Engineer: The target is bacterial single-stranded DNA-binding protein.

Target sequence: MIDVNKLLEEAIRETENLKEGEVFLVRDLFKGYMWNRIAVNERLLLGILFLNYVHTNKGCLQAIEKTSSHQQKYKKTQRY

Starting antibody Fv, each chain numbered sequentially: VH: EVQLVQSGAEVKKPGASVKVSCKASGYTFKKSLEYWVRQAPGQGLEWIGEIQLPPRSKNFNEKFKSRATLTVDTSTSTAYLELSSLRSEDTAVYYCARVVPFAYWGQGTLVTVSS VL: DIQMTQSPSSLSASVGDRVTITCKASQNIDFVLAWFQQKPGKAPKGLIYSAFFPQSGVPSRFSGSGSGTDFTLTISSLQPEDFATYYCQQLLQPYLTFGQGTKVEIK

Co-folded model of the target and the binder:
């Protein structure tokens, strides 16, 4: 069973590699094969925790409108 | 394991300033919310302000904005709260906290303001 | 800005009891809520973040639920070390407001 806390830490670190203005989903922060190993329940939990992180740490990320399939989108921004 | 260690207790007279330190260890994330709260004897928790790491933006409770200064020394992983123009009602235990996304708390620093 | 109201302000309970503490936000805060435990003379200790997710090392008897404006902390079987004051905190907006606390006392 994959530790969701470690997945969250990995996702947060990967956001450092994004350029300003890039729009992404949480799954985009992982290699495809690594994402495929995560159970669906764990993906949902990771999504909620990542959204909470973005709301709590008002840094360089912004939650924006969801996709038509209800996946939360994010945007890399620059903030002081 | 994340640890936040605060500087020791202080006794101050009204009108003085105090600077409380909060050193983080065991944590390598550079993106976190660092905030400060205080707790007067027998009272609840009162938020003083926060500093976002990075890009080091700051927000303050309006009550403290004119008297509080938040700084960070990244080379030592140490955050500082300075509170000036102290009054007796500033007597409290001052806590630092860091959120990534888990909340980690320092042990607290008692600041006593008395004549 | 966002007011956090806890209930009850205090309660008495026995070891083994199921305890519930509620926290109501004056505005929708989604899941951006944390629960803390504080024992007399000690710093607060994180229990639950994102309304429901336990921090590492937190006993399984602690659980959180709710979203939006209404949140609950549950202790399924109270232990002697659980007698403490519990706080909720919203982390959505500046002025990171806390509930007034709920003191859990031995009956």
């Amino acid at each position: 069973m994959i530790d969701v806390n470690k997945l969250l830490e990995e996702a947060i670190r990967e956001t450092e590699n994004l350029k300003e203005g890039e729009v992404f989903l949480v799954r985009d922060l992982f290699k495809g094969y690594m994402w495929n190993r995560i159970a669906v329940n764990e993906r949902l939990l990771l999504g909620i925790l990542f959204l909470n992180y973005v709301h709590t740490n008002k840094g360089c990320l912004q939650a924006i409108e969801k996709t038509s399939s209800h996946q939360q989108k994010y945007k890399k921004t620059q903030r002081y | 394991e994340v640890q936040l260690v605060q500087s020791g207790a202080e006794v101050k007279k009204p009108g003085a300033s105090v600077k409380v330190s909060c050193k983080a260890s065991g944590y390598t994330f550079k993106k976190s919310l660092e905030y400060w709260v205080r707790q007067a004897p027998g009272q609840g928790l009162e938020w003083i302000g926060e500093i976002q790491l990075p890009p080091r933006s700051k927000n303050f409770n309006e009550k403290f904005k004119s008297r509080a200064t938040l700084t960070v020394d990244t080379s030592t992983s140490t955050a500082y709260l300075e509170l000036s123009s102290l009054r007796s009602e500033d007597t409290a235990v001052y806590y630092c906290a860091r959120v990534v996304p888990f909340a980690y708390w320092g042990q607290g620093t008692l600041v006593t303001v008395s004549s | 800005d966002i007011q956090m109201t806890q209930s009850p302000s205090s309660l008495s309970a026995s070891v083994g009891d199921r305890v519930t503490i509620t926290c109501k936000a004056s505005q929708n805060i989604d899941f951006v809520l944390a629960w803390f435990q504080q024992k007399p003379g000690k710093a607060p200790k994180g229990l639950i973040y994102s309304a429901f997710f336990p921090q590492s090392g937190v006993p399984s008897r602690f659980s959180g639920s709710g979203s939006g404006t209404d949140f609950t902390l549950t202790i399924s079987s109270l232990q002697p070390e659980d007698f403490a004051t519990y706080y909720c905190q919203q982390l959505l907006q500046p002025y990171l407001t806390f509930g007034q606390g709920t003191k859990v006392e031995i009956k």

Analyst: All structures and binding effects here are computed predictions, not measurements.

Engineer: How does binding shift, if at all, with VH p.Gln52Lys in CDR-H2 and p.Phe102Glu in CDR-H3?

Analyst: It is predicted to shift downward. Neither this variant nor the start docks convincingly, so contacts cannot say why. The start remains our template.

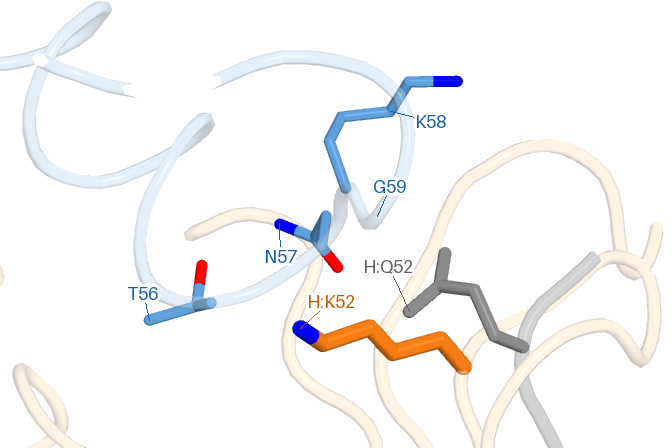
VH p.Gln52Lys with target Thr56 to Gly59; close-ups show old side chains gray, new ones orange and target residues blue. Only one of the repeated predictions is pictured each time, with dashes for its possible hydrogen bonds; the text counts only contacts that most of the models share.

Engineer: Does VH p.Pro55Ser with VL p.Val32Ile and p.Pro94Arg enhance affinity?

Analyst: No, predicted affinity is diminished. Losing two prolines could loosen CDR-H2 and CDR-L3, but there is no reliable complex to check that against.

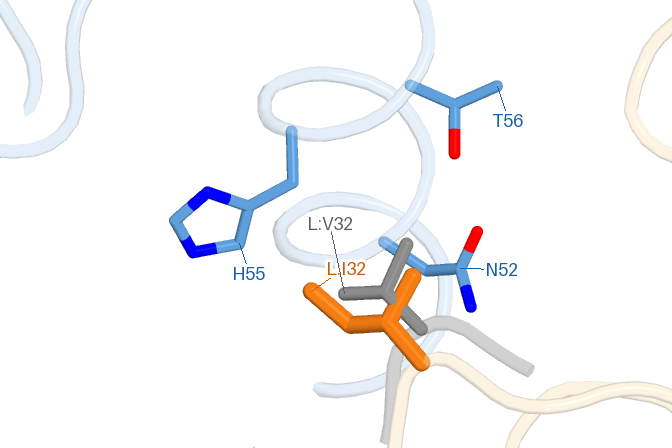
VL p.Val32Ile with target Asn52, His55 and Thr56.

Engineer: What's the likely effect of VH p.Lys31Arg, p.Pro55Asp and p.Phe102His?

Analyst: A predicted loss in binding. All three VH loops change, and their placement on the target stays uncertain.

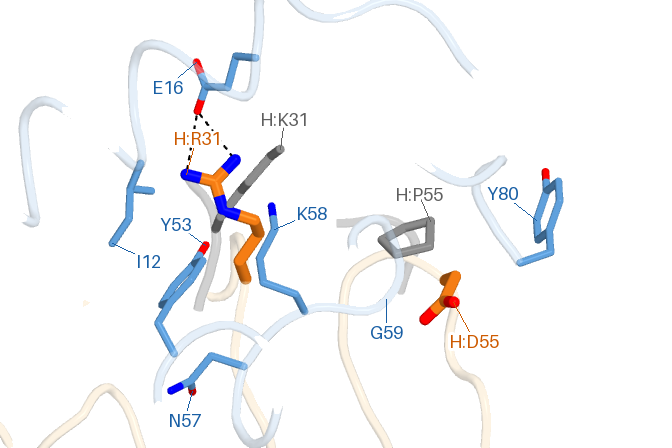
VH p.Lys31Arg and p.Pro55Asp with target residues including Glu16, Tyr53 and Lys58.

Engineer: Should I expect VL p.Tyr49Phe to leave binding intact, or change it?

Analyst: Expect it to stay about the same. This framework position loses only a hydroxyl, and docking remains unresolved.

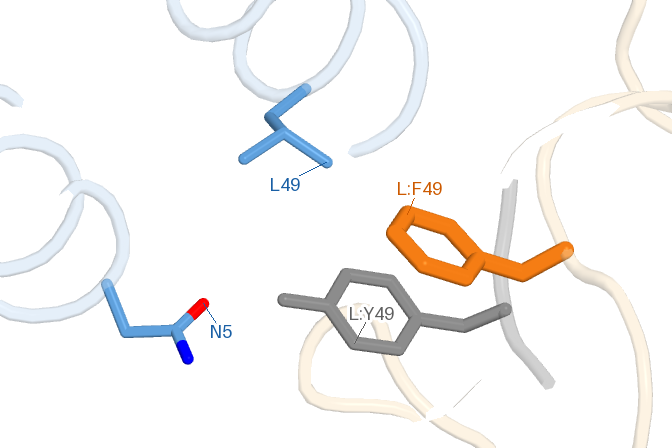
VL p.Tyr49Phe with target Asn5 and Leu49.

Engineer: What happens when VL carries p.Phe31Leu and p.Leu92His?

Analyst: Modelled binding probably deteriorates. CDR-L1 loses a ring and CDR-L3 becomes more polar, with no dependable contacts to interpret.

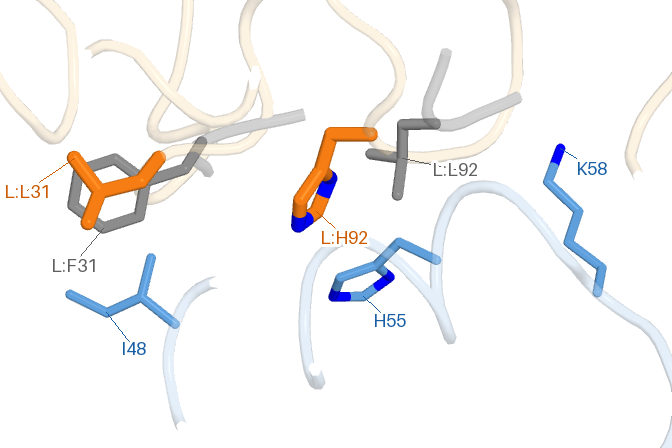
VL p.Phe31Leu and p.Leu92His with target Ile48, His55 and Lys58.

Engineer: How does binding shift with VL p.Phe52Trp?

Analyst: There is no real predicted shift. The larger CDR-L2 ring leaves the binder's position undefined.

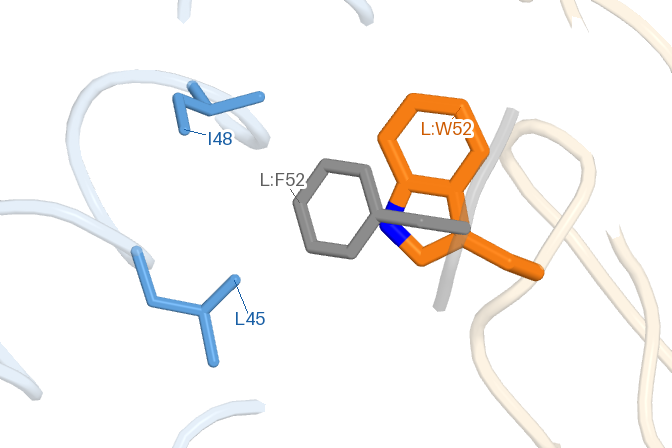
VL p.Phe52Trp with target Leu45 and Ile48.

Engineer: Do VH p.Ser32Asp and VL p.Ser50Asp enhance affinity?

Analyst: No, predicted affinity is probably diminished. CDR-H1 and CDR-L2 each gain a negative charge, but no trustworthy docking emerges, so we still keep the start.

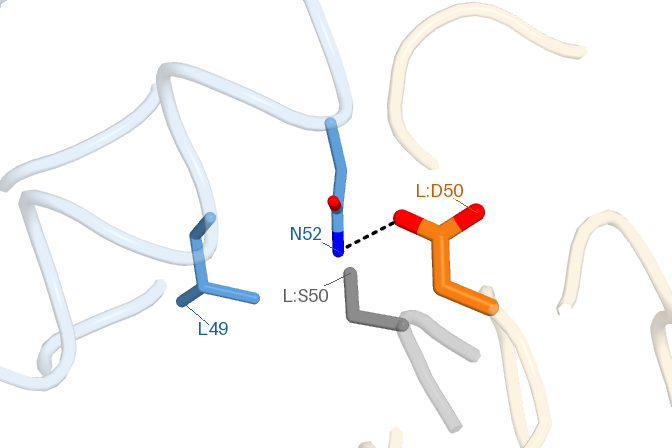
VL p.Ser50Asp with target Leu49 and Asn52.

Engineer: What's the likely effect of VH p.Lys31Tyr, p.Leu33Lys and p.Val100Phe?

Analyst: A large predicted gain, making this the template. A defined interface now appears. In CDR-H1, Tyr31 rests against target Ile12, Arg13, Glu16 and Tyr80, hydrogen bonding to Glu16 and, through its backbone, to Tyr53. VH Lys33 bonds to the target's Thr56 backbone. In CDR-H3, Phe100 lies against target Leu8, Glu9, Ile12 and Tyr53. The rings plausibly cover exposed hydrophobic helix surface, though no single change can take the credit.

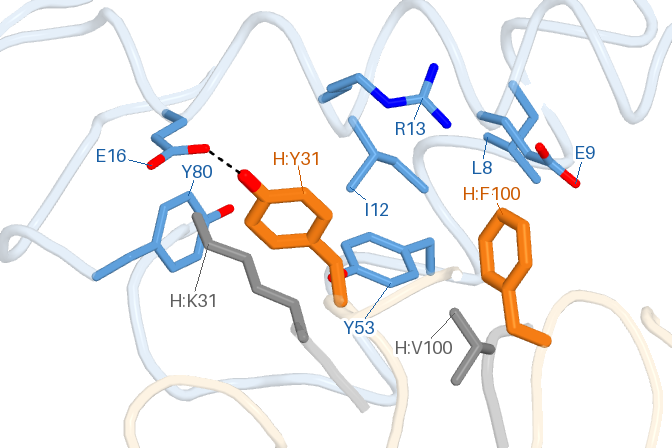
VH p.Lys31Tyr and p.Val100Phe with target residues including Leu8, Ile12, Glu16 and Tyr53.

Engineer: Should VL p.Phe31Leu with p.Val32Ala leave binding intact?

Analyst: Expect a change, much for the worse, and the binder sits differently. VL Phe31 spans target Ile48, Leu51 and Asn52, whereas leucine reaches only Ile48. VL Val32 contacts target His55, whereas alanine just grazes Ile48. Shrinking both CDR-L1 residues may leave too little surface against this helix.

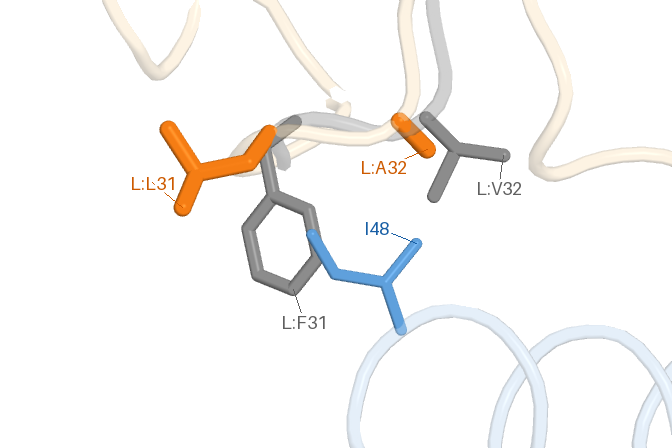
VL p.Phe31Leu and p.Val32Ala with target Ile48, the old binder overlaid on the new pose.

Engineer: What happens with VH p.Lys30Tyr and p.Ser57Tyr?

Analyst: Predicted binding deteriorates. VH Lys30 forms a salt bridge with target Glu16, while tyrosine finds no lasting partner. VH Tyr57 reaches target Lys58 where serine only brushes Gly59, but VH Tyr31 and Pro54 lose target Tyr80. The missing charge pair may contribute.

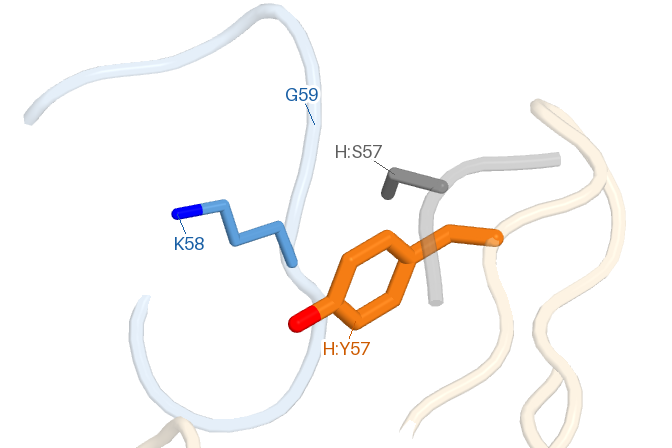
VH p.Ser57Tyr with target Lys58 and Gly59.

Engineer: How does binding shift with VH p.Val99Gln?

Analyst: It shifts upward in the prediction, and this becomes the template. Neither residue contacts the target consistently, so the gain is unexplained. An indirect effect on CDR-H3, next to VH Phe100, is possible.

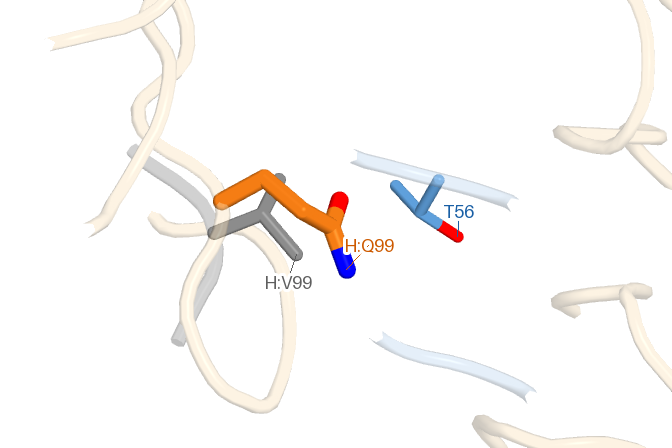
VH p.Val99Gln with target Thr56.

Engineer: Do VH p.Pro54Leu and VL p.Leu33Gln enhance affinity?

Analyst: No, predicted affinity is diminished. VH Pro54 sits against target Tyr80, while leucine only skims it and Tyr53. VL position 33 has no stable target contact either way. Hydrogen bonds from VH Gln52 to target Gly59 and VL Tyr49 to target Asn5 disappear, so either change may disturb its neighbours.

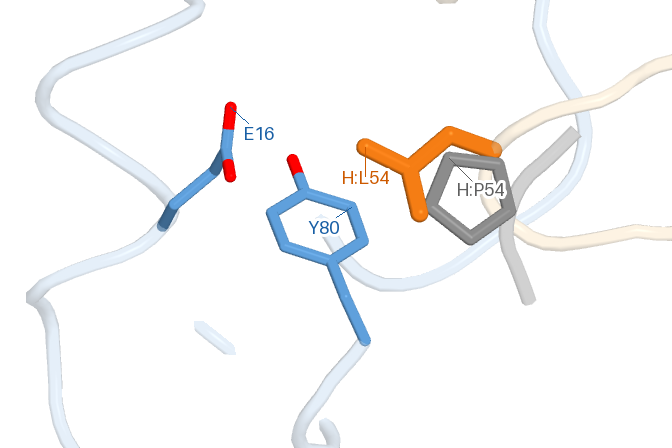
VH p.Pro54Leu with target Glu16 and Tyr80.

Engineer: What's the likely effect of VH p.Gln52Lys alone?

Analyst: A large predicted loss. The glutamine lies against target Asn57 and hydrogen bonds to the backbone of Lys58 and Gly59, which lysine hardly reaches. VH Tyr31 also loses several contacts. This target loop seems to suit a neutral amide, which can both donate and accept hydrogen bonds.

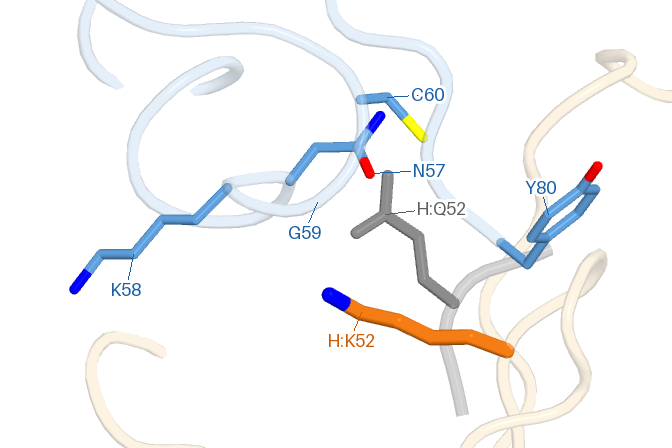
VH p.Gln52Lys with target Asn57 to Cys60 and Tyr80.

Engineer: Should VH p.Lys30Arg with VL p.Val32Ala leave binding intact?

Analyst: Expect a change for the better, and we carry both into the template. VH Arg30 preserves the salt bridge with target Glu16. VL Ala32 gives up valine's contact with target His55 but makes a backbone hydrogen bond to Asn52, while VL Asp30 moves against His55. The credit cannot be divided, but alanine is evidently tolerated with VL Phe31 in place.

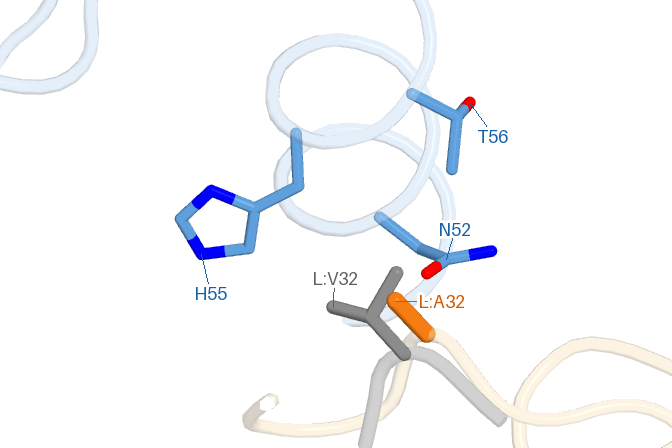
VL p.Val32Ala with target Asn52, His55 and Thr56.

Engineer: What happens with VH p.Phe29Tyr?

Analyst: Predicted binding deteriorates sharply. This CDR-H1 phenylalanine covers target Glu9 and Ile12. Tyrosine hydrogen bonds to Glu9 but leaves Ile12, while VH Tyr27 loses Glu9 and VH Phe100 loses Leu8. The hydroxyl seems to pull the ring off its hydrophobic seat, at a cost the new bond does not repay.

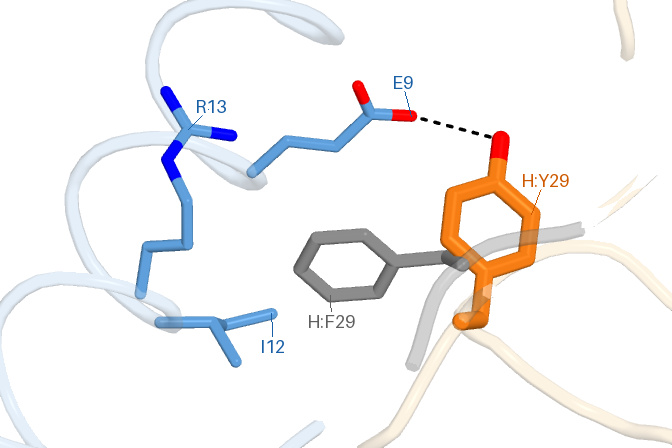
VH p.Phe29Tyr with target Glu9, Ile12 and Arg13.

Engineer: How does binding shift when VH p.Phe29Tyr accompanies VL p.Asp30Lys?

Analyst: Far downward in the prediction, and the binder moves. VH Tyr29 bonds to target Arg13 instead of covering Glu9 and Ile12, and VH Tyr31 also leaves Ile12. VL Asp30 touches and hydrogen bonds to target His55, but lysine makes no persistent contact. Since the tyrosine is costly alone, the lysine's share is unclear.

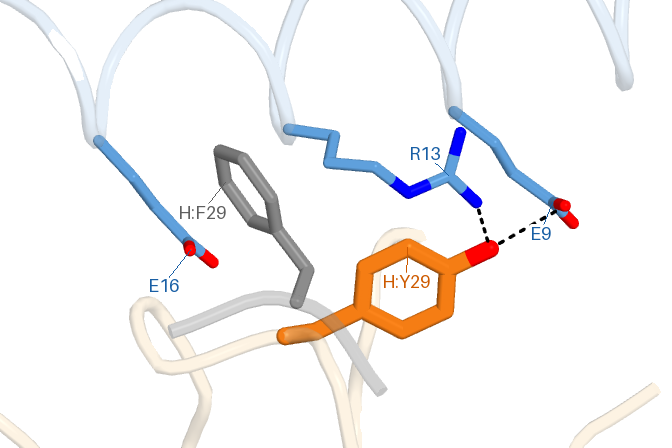
VH p.Phe29Tyr with target Glu9, Arg13 and Glu16, the old binder overlaid on the new pose.

Engineer: Do VH p.Phe29Tyr and p.Ser57Val with VL p.Asp30Lys enhance affinity over the template?

Analyst: No, predicted affinity is greatly diminished. VH Tyr29 lies against target Asn5 and Glu9, again missing Ile12. VH Val57 trades serine's faint Gly59 contact for target Lys58, and VL Lys30 touches His55 without aspartate's hydrogen bond. Losing the ring's contact with Ile12 is the common thread.

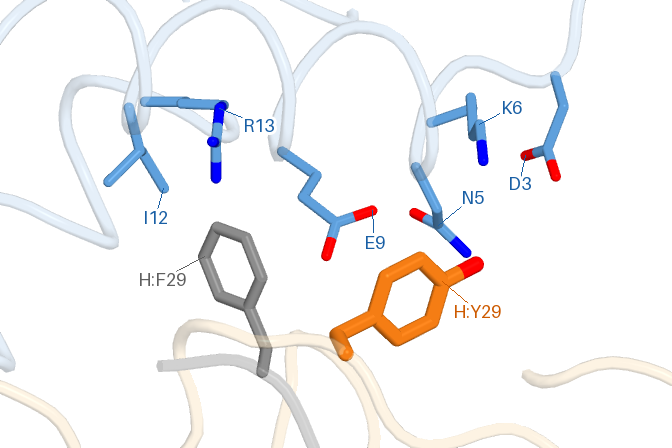
VH p.Phe29Tyr with target residues including Asn5, Glu9 and Ile12.

Engineer: What's the likely effect of VH p.Lys33Leu and p.Gln52Lys with VL p.Gln93Ser?

Analyst: A large predicted loss. VH Leu33 cannot make lysine's bond to the target's Thr56 backbone, and VH Lys52 keeps the Asn57 contact but drops the bonds to Lys58 and Gly59. In CDR-L3, Gln93 bonds to the target backbone at Thr56 and Lys58; the shorter serine retains only a backbone bond with His55 and contact with Thr56. Together they appear to release the target loop, although VH p.Gln52Lys is very costly even alone.

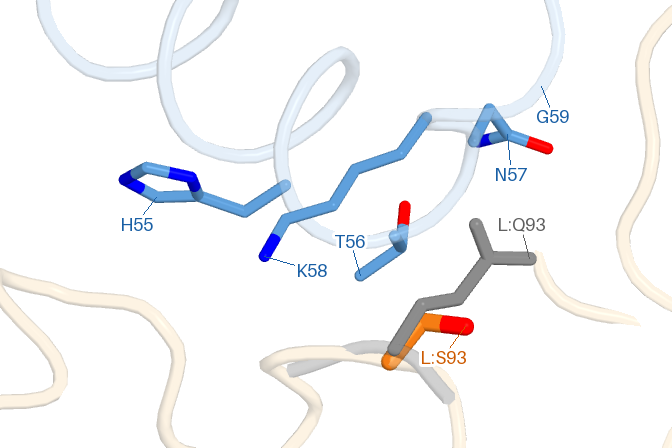
VL p.Gln93Ser with target His55 to Gly59.

Engineer: Which design is best overall?

Analyst: The template carrying VH p.Lys30Arg, p.Lys31Tyr, p.Leu33Lys, p.Val99Gln and p.Val100Phe with VL p.Val32Ala. It is predicted to bind far better than the start, with moderate confidence in the interface.

Its sequence: VH: EVQLVQSGAEVKKPGASVKVSCKASGYTFRYSKEYWVRQAPGQGLEWIGEIQLPPRSKNFNEKFKSRATLTVDTSTSTAYLELSSLRSEDTAVYYCARQFPFAYWGQGTLVTVSS VL: DIQMTQSPSSLSASVGDRVTITCKASQNIDFALAWFQQKPGKAPKGLIYSAFFPQSGVPSRFSGSGSGTDFTLTISSLQPEDFATYYCQQLLQPYLTFGQGTKVEIK

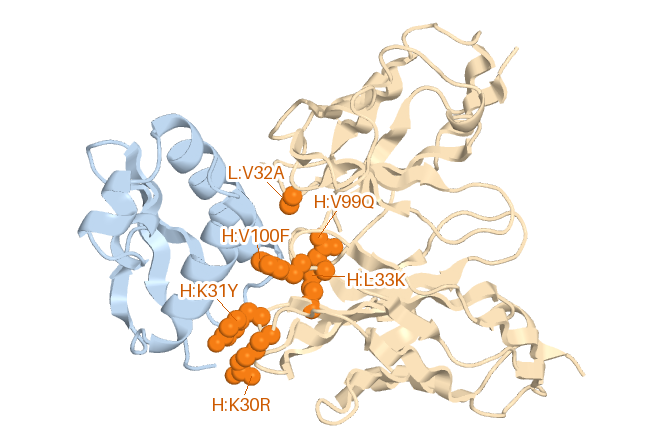
The whole final complex, target pale blue and binder pale orange, with side chains that differ from the start as orange spheres.

Engineer: What does this target want from a binder?

Analyst: The predictions favor aromatic rings at VH 29, 31 and 100 around target Ile12, and a positive charge at VH 30 facing Glu16. Along the helix from target Leu45 to His55, the best design places phenylalanines at VL 31, 52 and 53, with Asp30 and a small residue at 32. The target backbone from Thr56 to Gly59 appears to want long hydrogen-bonding side chains: VH Lys33, VH Gln52 and VL Gln93. Glutamine is also favored at VH 99, for reasons contacts do not reveal.

The clearest things to avoid are tyrosine at VH 29 and lysine at VH 52. On evidence from combined changes only, the predictions also discourage removing the charge at VH 30, replacing VH Pro54, or shrinking VL Phe31 or Gln93.